Binder variants against gamma-glutamylaminecyclotransferase

The target was gamma-glutamylaminecyclotransferase, with the sequence: MARVFIYGTLKRGQPNHKVLLDGANGRAAFQGRGRTVEPYPLVIAGEHNIPWLLNLPGQGRCVAGEIYVVDEQMLSFLDEFEGCPDMYQRTPVRVTVLEWEGRQGTPEEMPATDGTLQCFVYSTASYAPEWVRLPHHDNYDSRGEHGLPYNPRENR

The starting minibinder was: QPMDLDDQMARRWTIRRAQEIREFRRDHAGDRAETQRRADRFMRILRYRYPDLVPLGEELLAQ

Structure prediction before any mutation:
């Protein structure tokens, strides 16, 4: 089992959330909500207005997201789904827990005494340099409150 | 002018992944079940993430 922090289109209510629900991909269980301890640039980029977390910790804003526990099958699927290692890389991130609904289980599954958890996140070091100058968000919503609605590959 | 980075990466992934599956099929011809599992997973990812590339994926797997 692995803990994954989801900040983009895979979140509940977002366009690709169904990927986490499809048992052919593996198993995923929602655990709670959190925010990255360190700031990161979260930008909306490309023709399809895709959210990208840039692997530049210390820049941007602390990013809101959801915490999931996934099995090995789902983790392998997500790595491939996220185009690792070319598009995104699976990297460690520390997350402040804002809301916890997951089971109290083994010590590895529980928040630290300071209310933080270590998760994996899909971030990228393979970005166009000009993306760093795009607006930095602290939350992603595909409905375009930021003026850049998600443009799924099929709808255009 | 080059494609958008996202489009470039999507097509590159599709071509590479299909090639890997074709190579597995050639090299492990007796394992039709595993070949099918790999093809199904590949097509699932295309349908979710790059649905405009589904026809390309089908064509590449048929080679």
């Amino acid at each position: 089992m692995a803990r994954v922090f989801i900040y983009g289109t895979l979140k509940r209510g977002q366009p690709n959330h169904k990927v986490l629900l499809d048992g052919a991909n593996g198993r995923a269980a929602f655990q709670g909500r959190g925010r990255t301890v360190e700031p990161y640039p979260l930008v909306i980029a490309g023709e399809h207005n895709i959210p990208w977390l840039l692997n530049l910790p210390g820049q941007g804003r602390c990013v809101a997201g959801e915490i999931y526990v996934v099995d090995e099958q789902m983790l392998s699927f997500l790595d491939e789904f996220e185009g690792c290692p070319d598009m995104y890389q699976r990297t460690p991130v520390r997350v402040t827990v804002l809301e916890w609904e997951g089971r109290q289980g083994t010590p590895e599954e529980m928040p630290a005494t300071d209310g933080t958890l270590q998760c994996f996140v899909y971030s990228t070091a393979s970005y166009a340099p000009e993306w760093v100058r795009l607006p930095h968000h602290d939350n992603y919503d595909s409905r375009g409150e930021h003026g850049l609605p998600y443009n799924p590959r099929e709808n255009r | 002018q080059p494609m958008d980075l996202d489009d470039q990466m999507a097509r590159r992934w599709t071509i590479r992944r299909a090639q890997e599956i074709r190579e597995f099929r050639r090299d492990h011809a007796g394992d039709r079940a595993e070949t099918q599992r790999r093809a199904d997973r590949f097509m699932r990812i295309l349908r979710y993430r790059y649905p405009d590339l589904v026809p390309l994926g089908e064509e590449l797997l048929a080679q």

All structures and binding outcomes below were computed, and none was measured experimentally.

Step 1. The binder swap R41Q was predicted to roughly match the running best, at this point the starting design. In helix 2, R41 had formed a salt bridge with target E80 and hydrogen bonds with S76. Glutamine gave these up but still lay against F77 and hydrogen-bonded to E80, apparently an even trade. The swap was not kept.

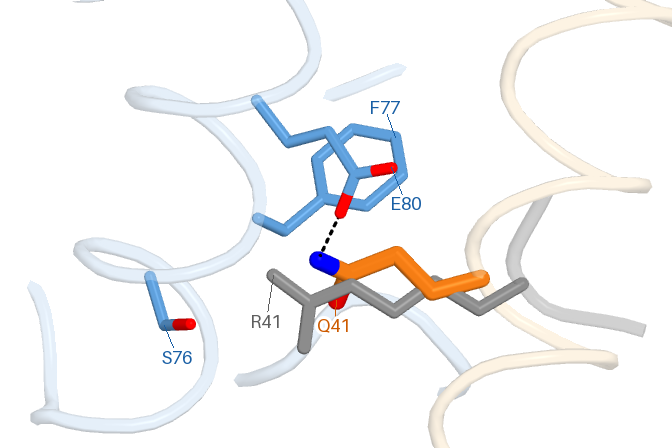
R41Q beside target S76, F77 and E80, with the old side chain in gray, the new one in orange and target residues in blue. Each close-up shows one of several predicted models, with close polar atoms joined by dashes; some don't hold up in repeat predictions, and the text doesn't count them.

Step 2. Next to the running best, the I45Q variant was predicted to bind worse. I45, in helix 2, had rested on target F77, E80 and F81, whereas glutamine could not be placed reliably. A polar amide probably suited this largely aromatic patch poorly.

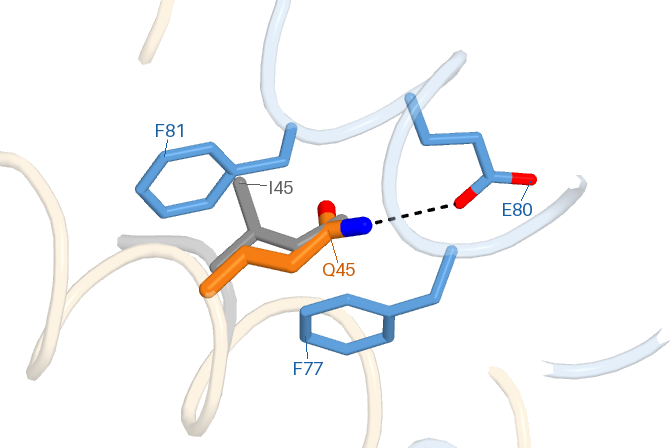
I45Q with target F77, E80 and F81.

Step 3. When W13F+I45V was applied, predicted binding strengthened greatly, and the variant became the running best. In helix 1, W13 had touched target E80, while F13 also reached G83 and D86. V45 preserved the packing on target F77, E80 and F81. Elsewhere, binder L5 gained target W131, and binder M9 gained W52 and S126. The smaller hydrophobic side chains may have let the helices settle closer, although neither swap was tested alone.

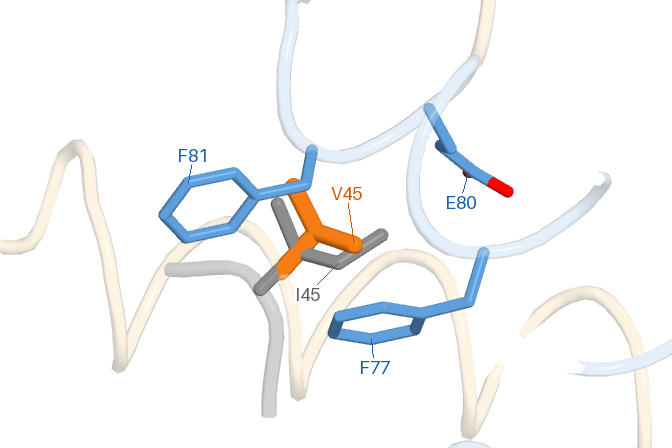
I45V with target F77, E80 and F81.

Step 4. The set D6S+R41N+R49N was predicted to underperform the running best. Binder position 6 only grazed the target before and after. N41 lost the hydrogen bond to target S76 and the salt bridge to E80, while N49 held on to target F81 but lost the bridge to E82. Leaving both acids unpaired was a plausible cause, though the cost could not be assigned to one swap.

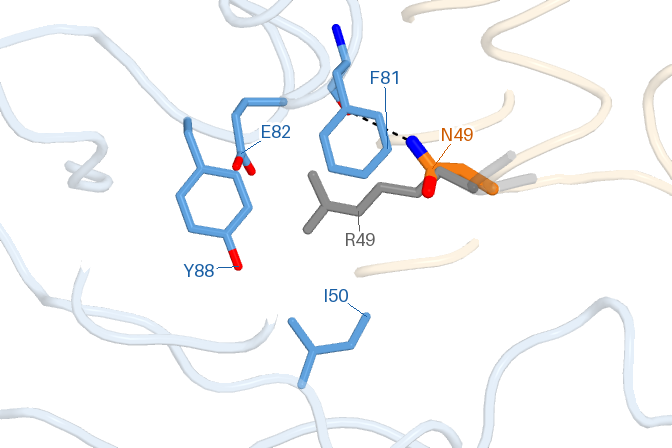
R49N with target I50, F81, E82 and Y88.

Step 5. Compared with the running best, the Y50F variant was modelled as binding better, and it was carried forward. This binder loop residue lost its hydrogen bond to the target F81 backbone but stayed against M87 and R153, and binder M9 gained contact with target D86. The ring therefore seemed to matter more than the hydroxyl, which can be costly to bury.

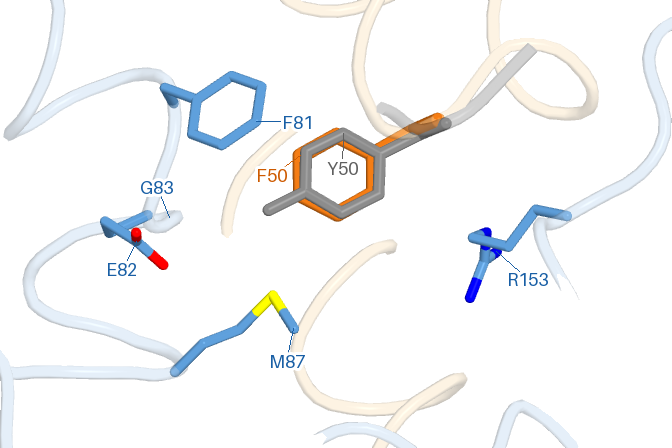
Y50F with target F81, M87 and R153.

Step 6. With D4E+D6N applied, binding was expected to remain about the same, and the pair was set aside. Binder E4 hydrogen-bonded to the backbone of target E47 but still placed a negative charge near that acid. Binder N6 kept target W52 and added W131 and a bond to the A45 backbone. These gains were perhaps offset as binder D7 lost its bond to target H48 and binder M9 left D86.

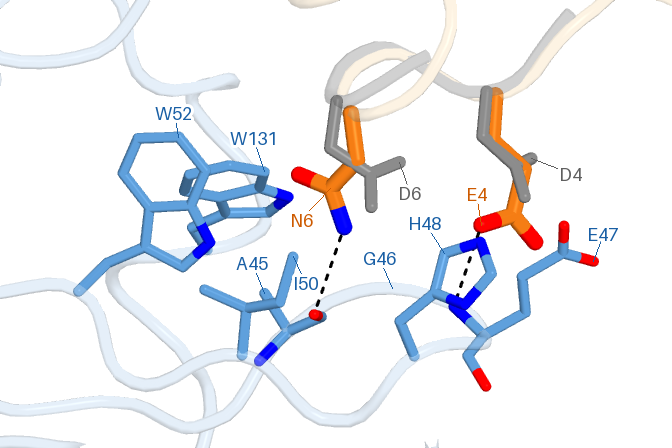
D4E+D6N with target A45, E47, H48, W52 and W131.

Step 7. The pair D6F+R49L fell below the running best in predicted binding. In helix 1, F6 exchanged target W52 for H48, I50, M87 and R153, while binder L5 moved from target Y127, A128 and W131 to W52. L49 still touched target F81 but could neither bond to its backbone nor pair with E82. Either the rearrangement or the lost polar contacts could have been responsible.

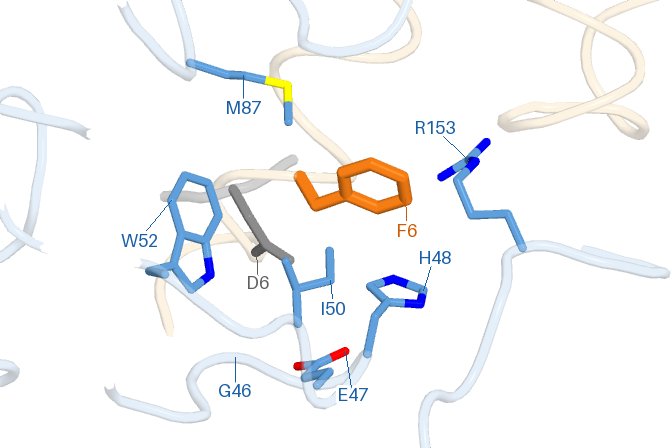
D6F with target H48, I50, W52, M87 and R153.

Step 8. Next to the running best, the D4N+D7K+R16D variant was predicted to bind far worse. Binder D7 had hydrogen-bonded to target H48 and paired with R153, and binder R16 had paired with target D86. Reversing both charges probably turned attraction into repulsion, but the positions of all three new residues were too uncertain to confirm this.

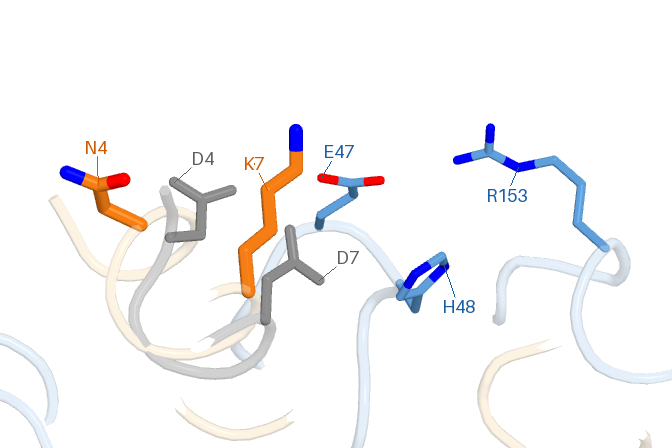
D4N+D7K with target E47, H48 and R153.

Step 9. When R41Q was applied to the current running best, predicted binding strengthened, and the swap was kept. Glutamine replaced the salt bridge to target E80 with a hydrogen bond and, unlike in step 1, also bonded to S76. Binder D4 gained a bond to the target E47 backbone. The intervening swaps may have positioned the shorter side chain to reach both partners.

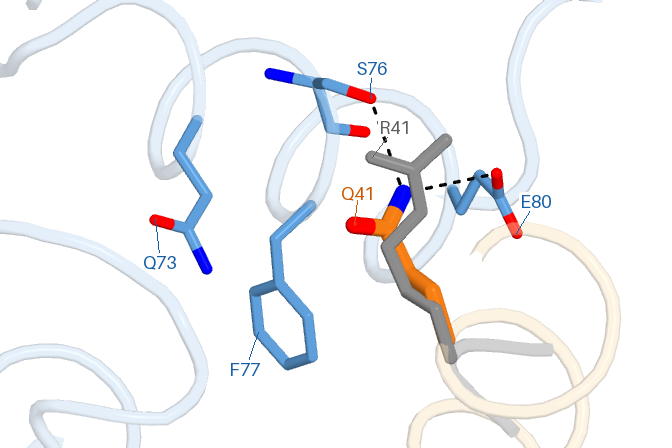
R41Q with target Q73, S76, F77 and E80.

Step 10. The set D4S+Y48L+P51A was predicted to outperform the running best and replaced it. Binder S4 lay against target E47 without the former charge repulsion. L48 kept only target F77, giving up K18, V19, F81 and a hydrogen bond to D22. In helix 3, A51 kept target E154 and N155 but left R153. Binder D6 lost target W52 but gained G46 and hydrogen bonds with E47 and R153. Relief of repulsion may have helped, but no swap was isolated.

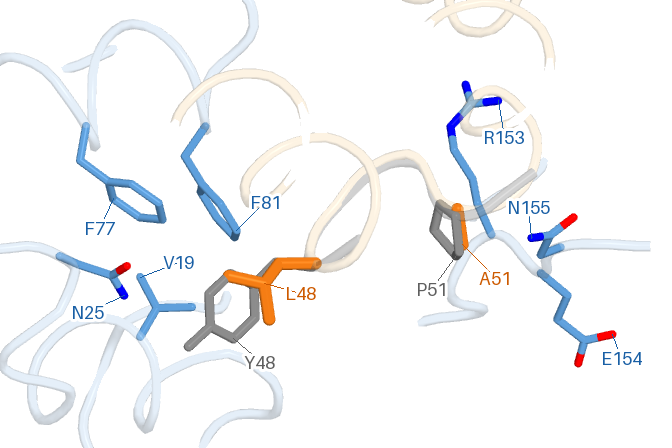
Y48L+P51A with target V19, F77, F81, R153, E154 and N155.

Step 11. Relative to the running best, the D6E+M9L variant was predicted to bind about equally well, and it was not adopted. E6 traded the aspartate's hydrogen bonds for packing on target H48 and W52 and a salt bridge with R153. L9 retained target M87 and S126 and exchanged W52 for D86. Both swaps conserved side-chain character, which may explain the tolerance.

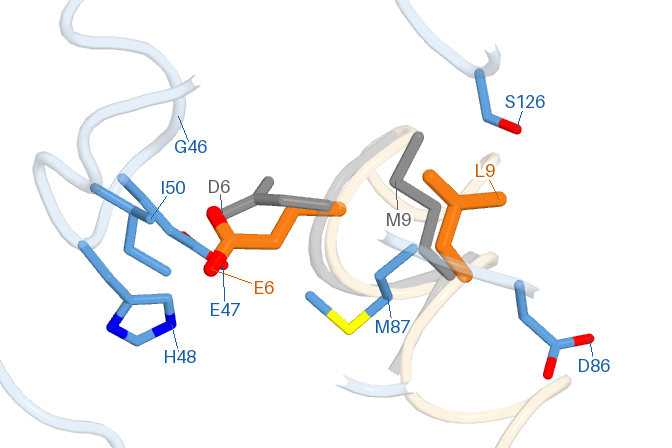
D6E+M9L with target E47, H48, D86, M87 and S126.

Step 12. When V45K was applied, predicted binding weakened sharply. Lysine formed a salt bridge with target E80 but lost F81, and binder Q41 lost its bonds to target S76 and E80 along with its contact with F77. Together with step 2, this suggested that the site needed a nonpolar side chain, even with an acid within reach.

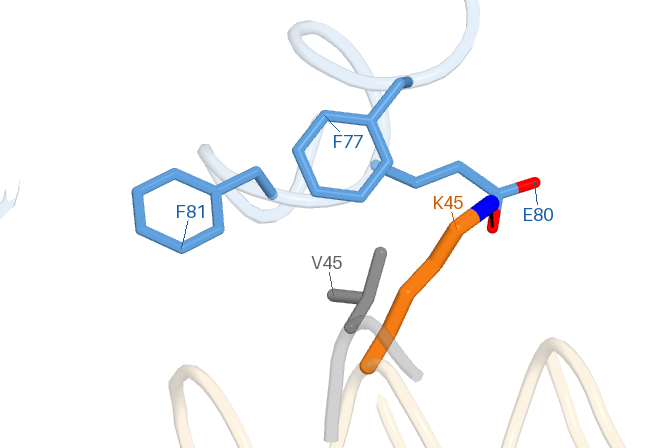
V45K with target F77, E80 and F81.

Step 13. The swap A10E was predicted to underperform the running best. In helix 1, A10 had only brushed target M87 and R153. Glutamate leaned on the first and formed a salt bridge with the second, while the binder D6 backbone lost its bond to target R153. The new acid may have competed for an arginine that was already engaged.

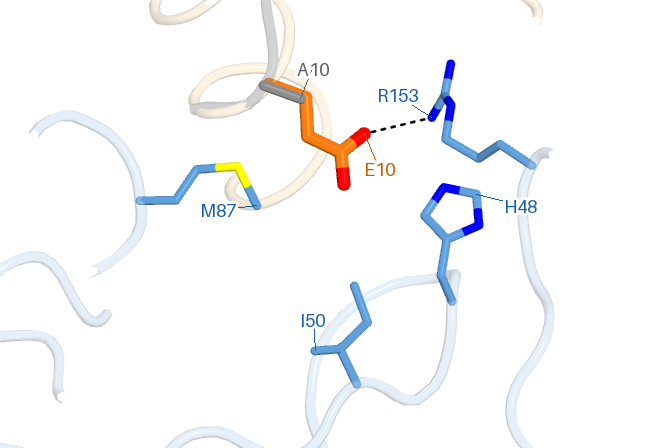
A10E with target H48, I50, M87 and R153.

Step 14. Beside the running best, the A51S variant was modelled as binding about equally well, so alanine stayed. Serine replaced packing on target E154 and N155 with hydrogen bonds to the backbone of R153 and N155. This target loop seemed to accept either kind of contact.

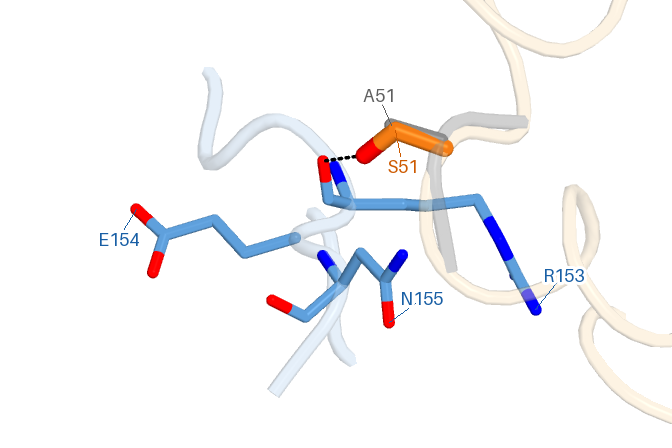
A51S with target R153, E154 and N155.

Step 15. With R44H applied, binding was expected to persist largely unchanged, and arginine was retained. In helix 2, histidine kept the hydrogen bond to target N25, lost the one to the A24 backbone and gained contact with F77. Binder Q41 and A51 lost touch with target F77 and N155, respectively. The gain and losses apparently cancelled.

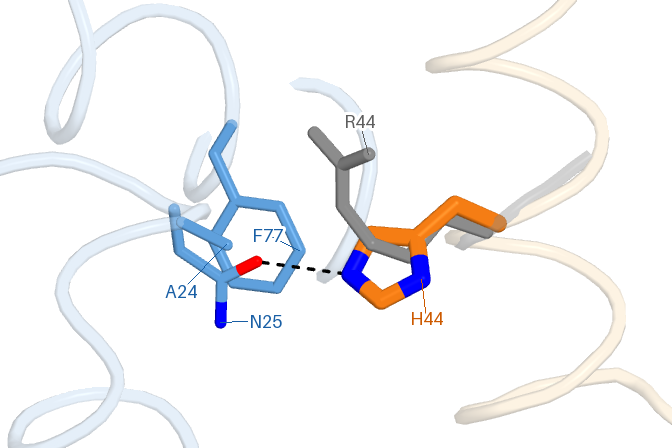
R44H with target A24, N25 and F77.

Step 16. The swap D6E alone roughly matched the running best in predicted binding and was not kept. Glutamate rested on target H48 in place of the contacts with G46, E47 and R153. Binder S4 also left target E47, and binder F50 left R153. The contacts did not explain why these losses cost so little.

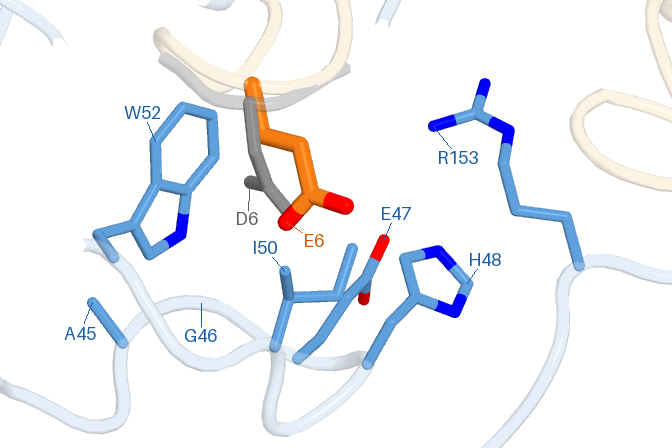
D6E with target G46, E47, H48 and R153.

Step 17. Next to the running best, the A51G variant was predicted to bind about equally well, and it was not carried forward. Glycine lost the packing on target E154 and N155 but made a backbone-to-backbone hydrogen bond with R153. This perhaps also compensated for the contacts that binder D6 and F50 lost with that arginine.

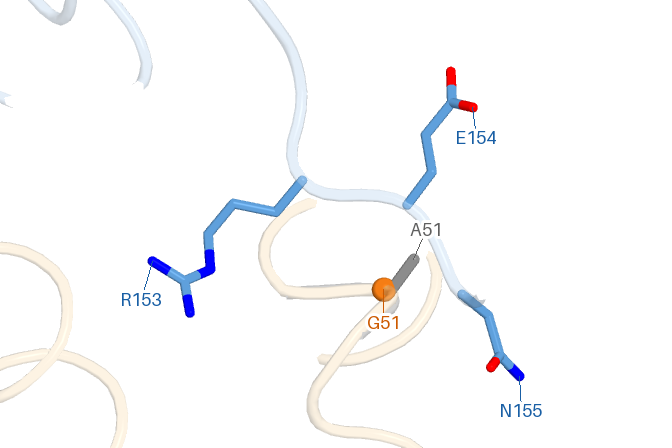
A51G with target R153, E154 and N155.

The best design overall came from step 10, carried D4S+W13F+R41Q+I45V+Y48L+Y50F+P51A and ranked far above the start, with a confidently predicted interface. Its sequence was: QPMSLDDQMARRFTIRRAQEIREFRRDHAGDRAETQRRADQFMRVLRLRFADLVPLGEELLAQ

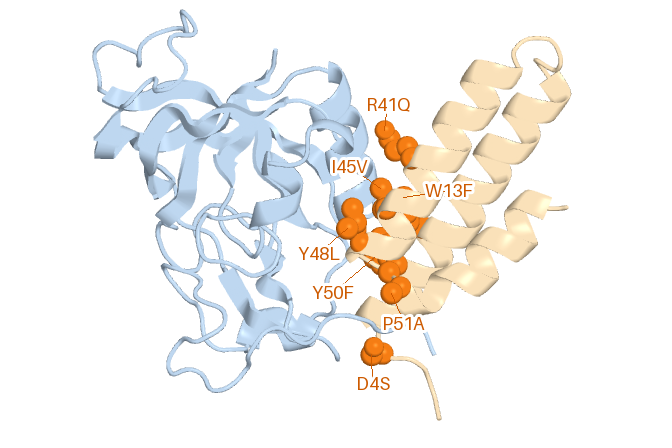
The final complex, with the target in pale blue, the binder in pale orange and side chains that differ from the start as orange spheres.

The predictions favored a compact hydrophobic residue at binder position 45, seated on target F77, E80 and F81. Around it, they favored phenylalanine at 50 against target M87 and R153, and glutamine at 41 when it could bond to both S76 and E80. Phenylalanine at 13, serine at 4 and leucine at 48 were supported only in combination with other swaps. Nonpolar residues at binder 5 and 9 extended the interface toward target W131 and M87.

The best-ranked designs also kept complementary charges, with binder D7 and D52 facing target R153, and binder R16, R17 and R49 facing target D86, E80 and E82, respectively. Binder position 6 accepted either acid, 44 accepted histidine, and 51 accepted several small residues. The predictions argued against a polar or charged side chain at 45, an added acid at 10, and combinations that removed R49 or reversed the charges at 7 and 16.